The target was a GST N-terminal domain-containing protein from a BD1-7 clade bacterium, possibly represented here by a single domain, and the binder was an antibody Fv.

Target sequence: MTAIRWFLAIVLKTLNFLTLPKPVQRTEEEKKAISAALANHSLYHLPGCPFCLKVRRQTHRLQLPIEERDIKANQVFLDELVQGGGRRMVPCLRIDEPNGETRWMYESGDIIAYLQQRFEPTS

Starting Fv, with each chain numbered sequentially: VH: EVQLLESGGGLVQPGGSLRLSCAASGFTLSDYTMTWVRQAPGKGLEWVSSIRYPDDSTYYADSVKGRFTISRDNSKNTLYLQMNSLRAEDTAVYYCAKGKRGSTSPAQLPLWGRGTLVTVSS VL: DIQMTQSPSSLSASVGDRVTITCRASQSDFMDVNWYQQKPGKAPKLLIYAVDNLQSGVPSRFSGSGSGTDFTLTISSLQPEDFATYYCQQEYHHIITFGQGTKLEIK

The predicted pose of the binder on its target:
């Protein structure tokens, strides 16, 4: 029992590590600009959520420093997500617009498309 | 004064067509998921169709799939429901409803129009 | 598609009563449920979203609860303006389903 759970944890950890996409190349100037552009973004997620993993693997590949808000670890994050976005569902990308409006983007596919459109290297 | 106003309902024969309109005022319609819900006389609420913020993906109830088309015209701030091959069971009051501000989720319907009656009868 | 079954279909109650309306989903483990009130000749009005969150402007006598497949709308002290039809609603994979409604009448 314990040996089986230990073995499964090692297998899952190894598979995730071995399948991580290679990060794109970025200069330090690009990294600073991206960090500034993402300062008003937050990703609401759960560690074990497959759709959240899809998004987080893309932020890893694109080297996007988005604040992550674990809704299981902090009730305040869950409350923000439900009251602001209207739904207890992850992943969700929160964007605080300069005009004071907040956007709540649900669906991993939409989040990935948004991040790729803005941050995919041009070459 | 955030409002939705449906129009275009009326009496139509089976097999006929109608286009319903839902005029939005006080907000930009393209920034919201928009939904059509109908209610047959004396019956409950039935979801018909949604058009999704931000990508305009469209979704339909099985009962209307292939016959109805949801769309919107951002220049007129208006949502549409094109209804073709109408049947007696499509007789209902049709409501348009607005999704939650700033959210891409289609789950909540916090604002509804007054409805427009469609009657399909010989 | 997921079916939403409300209970009871109709209910008579007096002003001041505590009223409970239930909604059962045919399946789904992690479902949010919304509740609507509809008065005759009027459009529905959202009361409760995401199981237990009160919509802005809705009196605090309304509350929601539930998990899994079983969900409840409660009115703690019935007022004359609460006589209406109540609907539960869920969304799953972009498909929206309403319960059949519960008509609440004055005794």
């Amino acid at each position: 029992m314990t040996a089986i759970r230990w073995f499964l944890a090692i297998v899952l950890k190894t598979l995730n590590f071995l399948t991580l996409p290679k990060p794109v190349q970025r200069t330090e100037e690009e990294k600073k600009a991206i960090s500034a552009a993402l300062a008003n973004h937050s990703l609401y997620h759960l560690p074990g959520c497959p759709f959240c993993l899809k998004v987080r693997r893309q932020t890893h590949r694109l080297q996007l420093p988005i604040e992550e808000r674990d809704i299981k670890a902090n009730q305040v994050f869950l409350d923000e997500l439900v009251q602001g976005g209207g739904r207890r569902m992850v992943p969700c990308l929160r964007i605080d617009e300069p005009n004071g409006e907040t956007r709540w983007m649900y669906e991993s596919g939409d989040i990935i498309a948004y991040l790729q459109q803005r941050f995919e290297p041009t070459s | 004064e955030v409002q939705l106003l449906e129009s275009g309902g009326g009496l139509v024969q089976p097999g006929g067509s109608l286009r319903l309109s839902c005029a939005a005022s006080g907000f930009t319609l393209s920034d919201y998921t928009m939904t059509w819900v109908r209610q047959a006389p004396g019956k409950g609420l039935e979801w018909v169709s949604s058009i999704r913020y931000p990508d305009d993906s469209t979704y339909y109830a099985d009962s209307v799939k292939g016959r109805f088309t949801i769309s919107r015209d951002n220049s007129k701030n208006t949502l549409y429901l094109q209804m073709n091959s109408l049947r007696a069971e499509d007789t209902a009051v049709y409501y348009c409803a607005k999704g939650k501000r700033g959210s891409t989720s289609p789950a909540q319907l916090p604002l509804w129009g007054r409805g427009t009656l469609v009657t399909v009868s010989s | 598609d997921i079916q939403m079954t409300q209970s009871p279909s109709s209910l008579s109650a007096s002003v001041g009563d505590r009223v409970t309306i239930t909604c059962r989903a045919s399946q789904s483990d992690f479902m949010d449920v919304n509740w609507y009130q509809q008065k005759p000749g009027k459009a529905p009005k959202l009361l409760i979203y995401a199981v237990d969150n009160l919509q802005s402007g809705v009196p605090s006598r309304f509350s929601g609860s539930g998990s899994g497949t079983d969900f409840t709308l409660t009115i703690s002290s019935l007022q004359p303006e609460d006589f209406a039809t109540y609907y539960c609603q869920q969304e799953y994979h972009h498909i929206i389903t309403f319960g059949q409604g519960t008509k609440l009448e004055i005794k």

The site centred on two stretches of the target: V82 to M89, where a helix runs into a loop bearing R87 and R88, and the strand from E101 to Y106, with E107 and D110 just beyond. Structures and outcomes alike were computed rather than measured, with each substitution judged by its effect on a predicted interface.

The first round combined VH T104->Y with VL H94->E, a pair expected to hurt binding severely. VH T104 had lain along the target strand, hydrogen-bonding to the backbone of W104 and Y106 and resting against M105, while VL H94 had only grazed target E107. The variant could not be placed reliably. A bulky ring may have disrupted the strand pairing, or the glutamate may have been repelled by E107, but the effects could not be separated. The starting design remained the current lead.

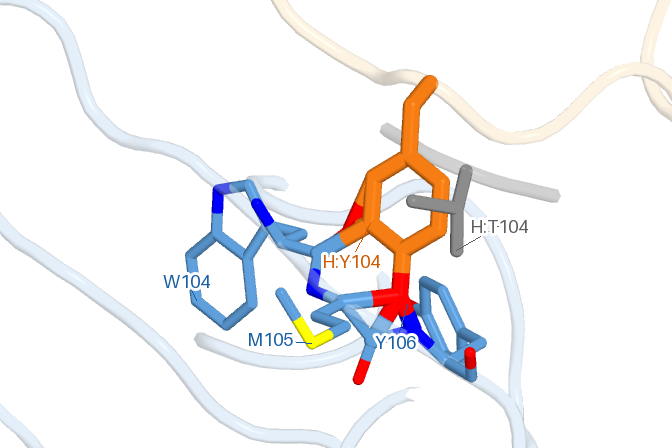
VH T104->Y near target W104, M105 and Y106, with the old side chain gray, the new one orange and target residues blue. Dashes in these pictures mark polar contacts in a single prediction; the text goes by what most predictions agree on, which may be fewer bonds.

VL D52->R, tried next, was expected to hurt and was not kept. The aspartate had formed a salt bridge with target R88, whereas arginine set one positive charge beside another. The backbone hydrogen bond from VL A50 to R88 also disappeared, consistent with repulsion loosening this edge of the interface.

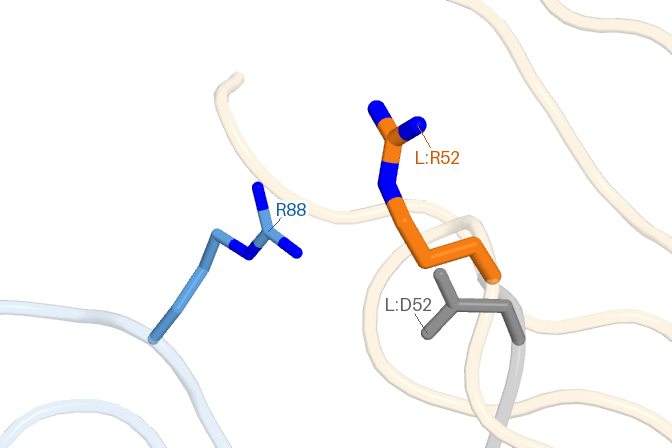
VL D52->R beside target R88.

A large loss of binding was expected from VL A50->D, which was discarded. The alanine had bonded to target R88 through its backbone, and with aspartate no dependable binding mode emerged. Although an acid might seem suited to a basic loop, this position perhaps lay too close to the target to accommodate a larger, charged group.

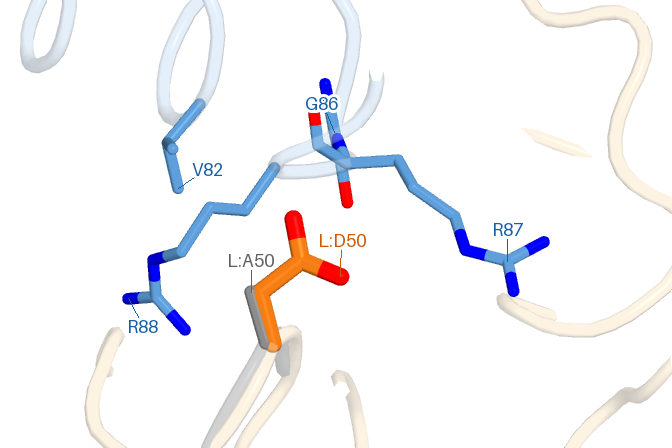
VL A50->D, laid onto the earlier design's pose, with target V82, G86, R87 and R88.

VL D32->Y was also expected to hurt badly. The aspartate had paired with the charges of target R87 and R88 and accepted a hydrogen bond from the R88 backbone. Tyrosine left the pose uncertain, plausibly because it removed the charge and put a ring where a compact polar group had fitted. The current lead was unchanged.

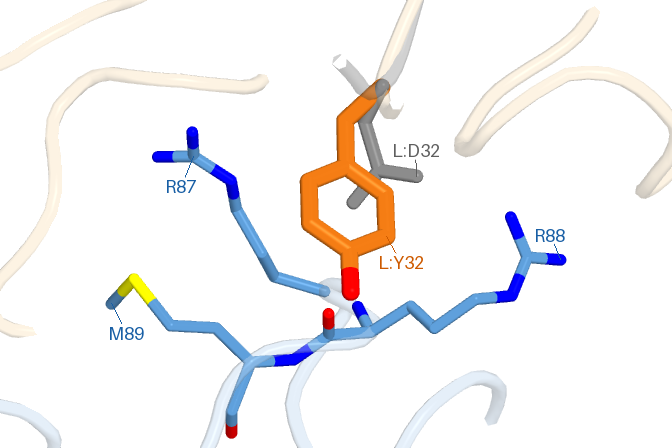
VL D32->Y, superimposed on the earlier design's pose, with target R87, R88 and M89.

In the fifth round, VH R101->K was expected to help, and it became the current lead. Lysine preserved the salt bridge that arginine had made with target E101. Elsewhere, VL D32 lost its salt bridge to target R88, and VL E91 came close to the like-charged target E107. These contacts did not explain the gain.

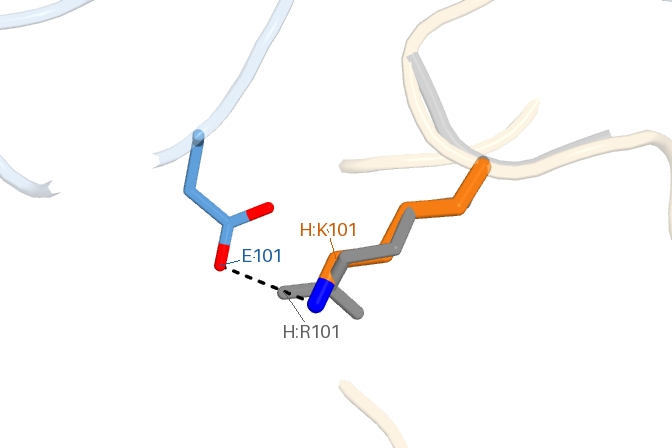
VH R101->K beside target E101.

VH P54->Y was expected to help further and was carried forward. Proline had scarcely reached target R103, but tyrosine hydrogen-bonded to it and lay against both R103 and M105. VL H93 also gained a hydrogen bond to target E107. The benefit probably came from covering these long target side chains with an aromatic ring that also offered a polar tip.

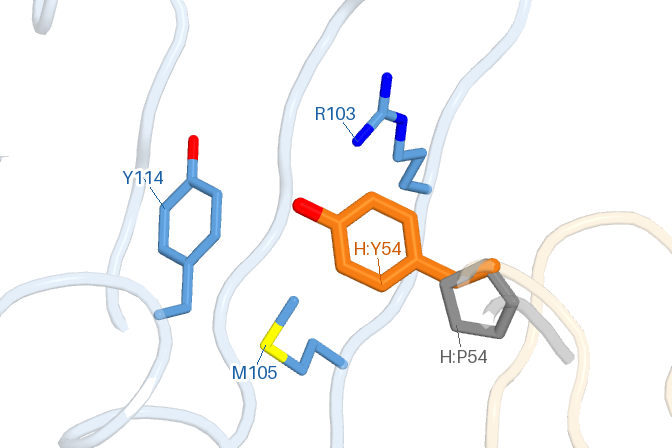
VH P54->Y with target R103, M105 and Y114.

Together, VH Y54->G and VH K100->F were expected to hurt, so neither was retained. Glycine gave up the tyrosine's contacts with target R103 and M105. Phenylalanine leaned on target G86 but could not replace the lysine's hydrogen bond to the backbone of target Q83, and several contacts with target R87 vanished, including the VL D32 salt bridge. Either substitution could have been responsible.

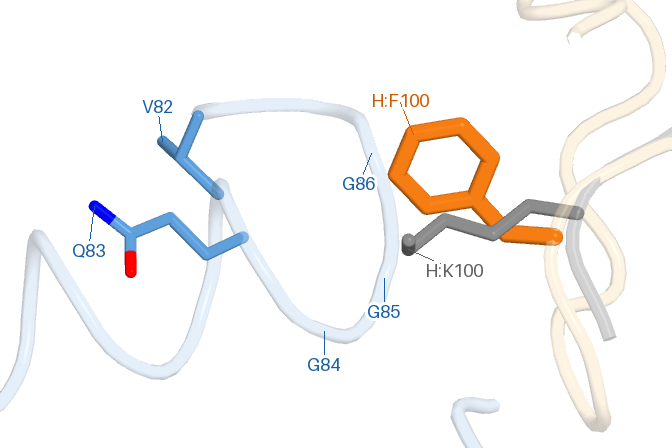
VH K100->F against target V82, Q83, G84, G85 and G86.

VL Y92->F was expected to make no appreciable difference, and the current lead stood. Neither residue touched the target consistently, so the lost hydroxyl presumably had little role at the interface.

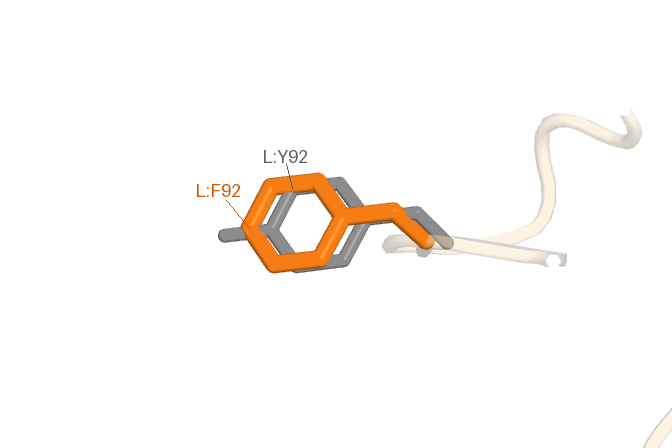
VL Y92->F, with no target residue near enough to be drawn.

The ninth round tested VL A50->W, which was expected to hurt greatly and was dropped. In place of the alanine's close approach to target R88, there was no trustworthy pose. Since an acidic and an aromatic replacement had fared alike, lack of room was the simplest inference.

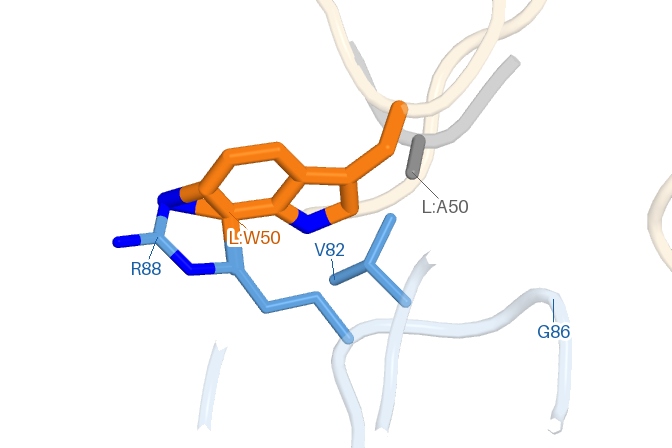
VL A50->W near target V82, G86 and R88.

Pairing VH Y53->P with VL D52->R was expected to hurt, leaving the current lead in place. Proline withdrew the tyrosine's contact with target R103, and neighbouring VH Y54 lost touch with target M105. The arginine again turned a salt bridge with target R88 into a meeting of like charges. Because VL D52->R had been unfavorable alone, the cost of the proline remained unknown.

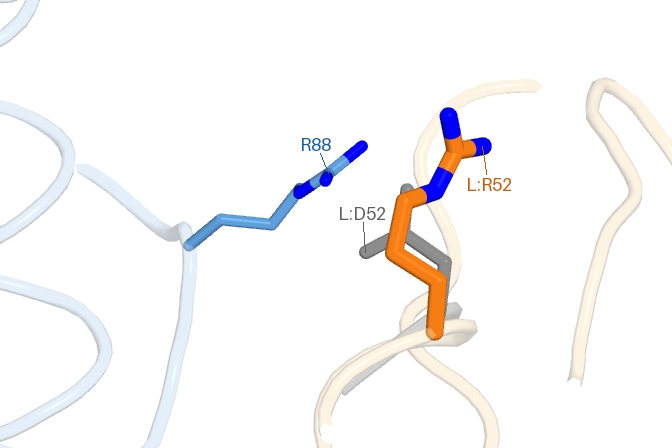
VL D52->R facing target R88.

The conservative pair VL D32->N and VL E91->D was expected to hurt and was set aside. Asparagine kept the hydrogen bond to the backbone of target R88 but lost the salt bridge to R87. The shorter acid at VL 91 retained its own salt bridge to R87 and moved clear of target E107, yet lost a backbone hydrogen bond to R87. VH S105 and VH A107 also lost contact with that arginine, suggesting a generally looser hold on it, though neither substitution was tested alone.

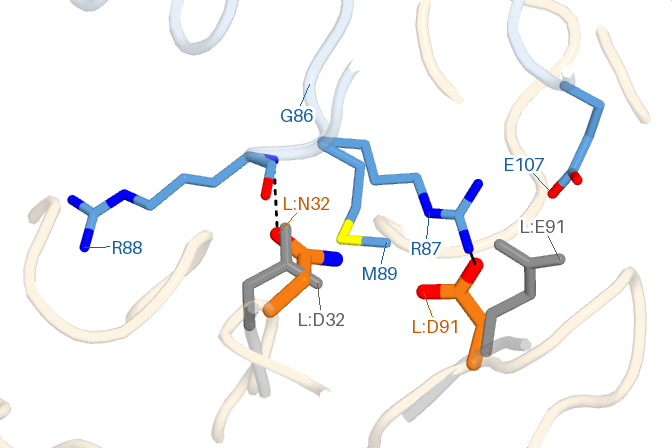
VL D32->N and VL E91->D with target G86, R87, R88, M89 and E107.

VH A107->G with VH Q108->L was expected to help, and both entered the current lead. Glycine kept only a trace of the alanine's contact with target R87, while leucine exchanged the glutamine's hydrogen bond to the backbone of target G86 for nonpolar contact there. VL A50 settled against target V82 and gave up its bond to R88. Leucine may have covered the glycine-rich loop better, or glycine may have relaxed CDR-H3, but the credit could not be divided.

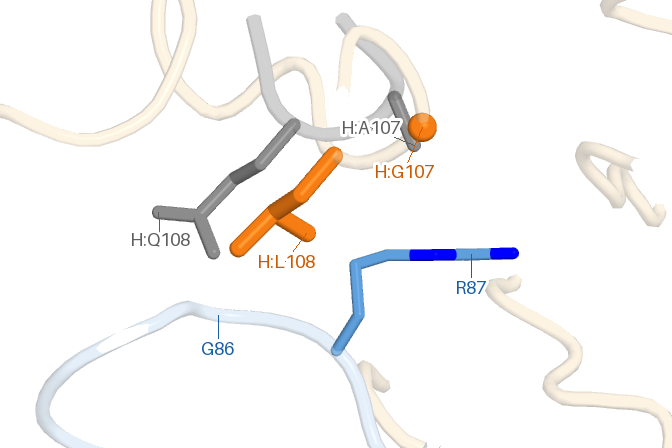
VH Q108->L and VH A107->G near target G86 and R87.

Binding was expected to suffer from VH R52->Y, which was not adopted. Arginine had formed a salt bridge with target D110, whereas tyrosine found no lasting partner. The loss of that charge pair was the likely cause.

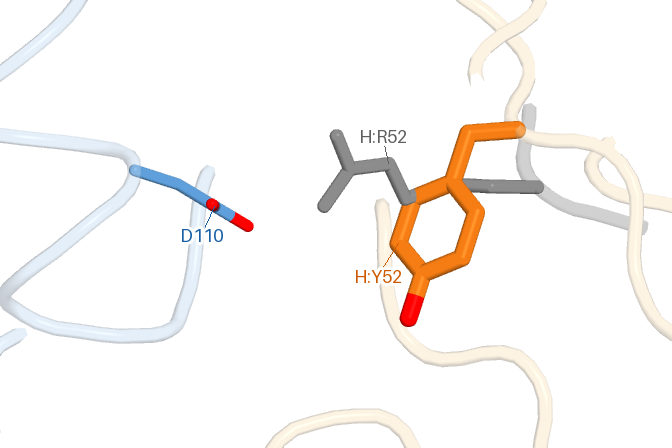
VH R52->Y near target D110.

VH S103->Q was expected to hurt substantially and was rejected. Serine had nestled against target G85 and hydrogen-bonded to its backbone. Glutamine instead lay against target R87 and Y106, while VH S105 lost contact with Y106 and VL F30 with target M89. New contacts appeared elsewhere, but the longer side chain seemed to have disturbed a close fit.

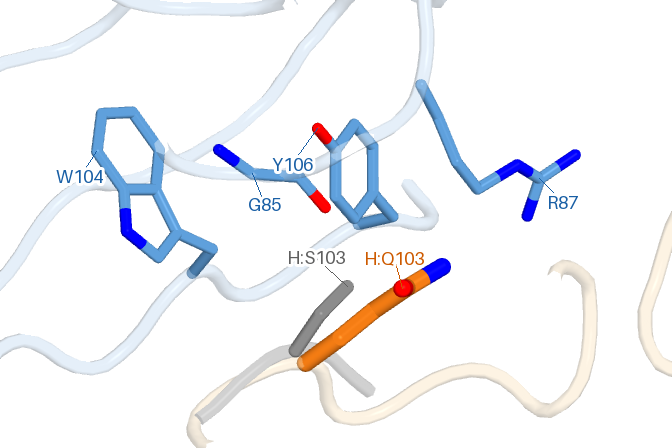
VH S103->Q among target G85, R87, W104 and Y106.

The best design overall was therefore that of the twelfth round, carrying VH P54->Y, R101->K, A107->G and Q108->L with an unchanged VL. Its interface was modelled with confidence, and it was expected to bind far better than the starting Fv.

Final Fv: VH: EVQLLESGGGLVQPGGSLRLSCAASGFTLSDYTMTWVRQAPGKGLEWVSSIRYYDDSTYYADSVKGRFTISRDNSKNTLYLQMNSLRAEDTAVYYCAKGKKGSTSPGLLPLWGRGTLVTVSS VL: DIQMTQSPSSLSASVGDRVTITCRASQSDFMDVNWYQQKPGKAPKLLIYAVDNLQSGVPSRFSGSGSGTDFTLTISSLQPEDFATYYCQQEYHHIITFGQGTKLEIK

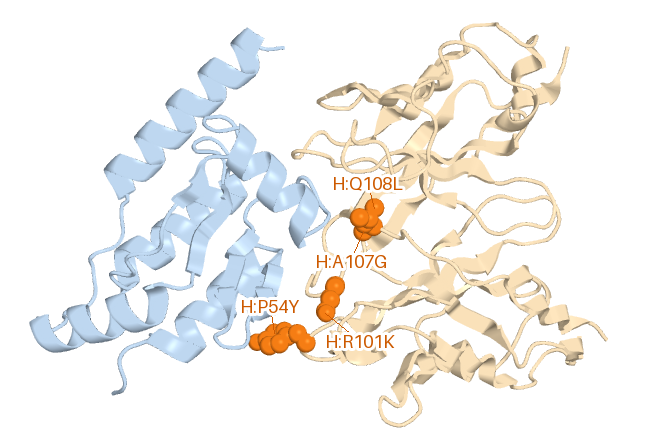
The final complex, with the target pale blue, the binder pale orange and the side chains that differ from the start as orange spheres.

Taken together, the predictions favored a CDR-H3 paired with the target strand through VH G102 and T104, with a small polar residue at VH 103 against target G85. They favored complementary charges around this core: acids at VL 32, 52 and 91 facing target R87 and R88, arginine at VH 52 facing target D110, and lysine at VH 101 facing target E101. Tyrosine at VH 54 suited target R103, and glycine at VH 107 with leucine at VH 108 suited the target loop, as a pair. The changes they disfavored were larger side chains at VL 50 or VH 103, a positive charge at VL 52, and aromatic replacements for the charged residues at VL 32 and VH 52.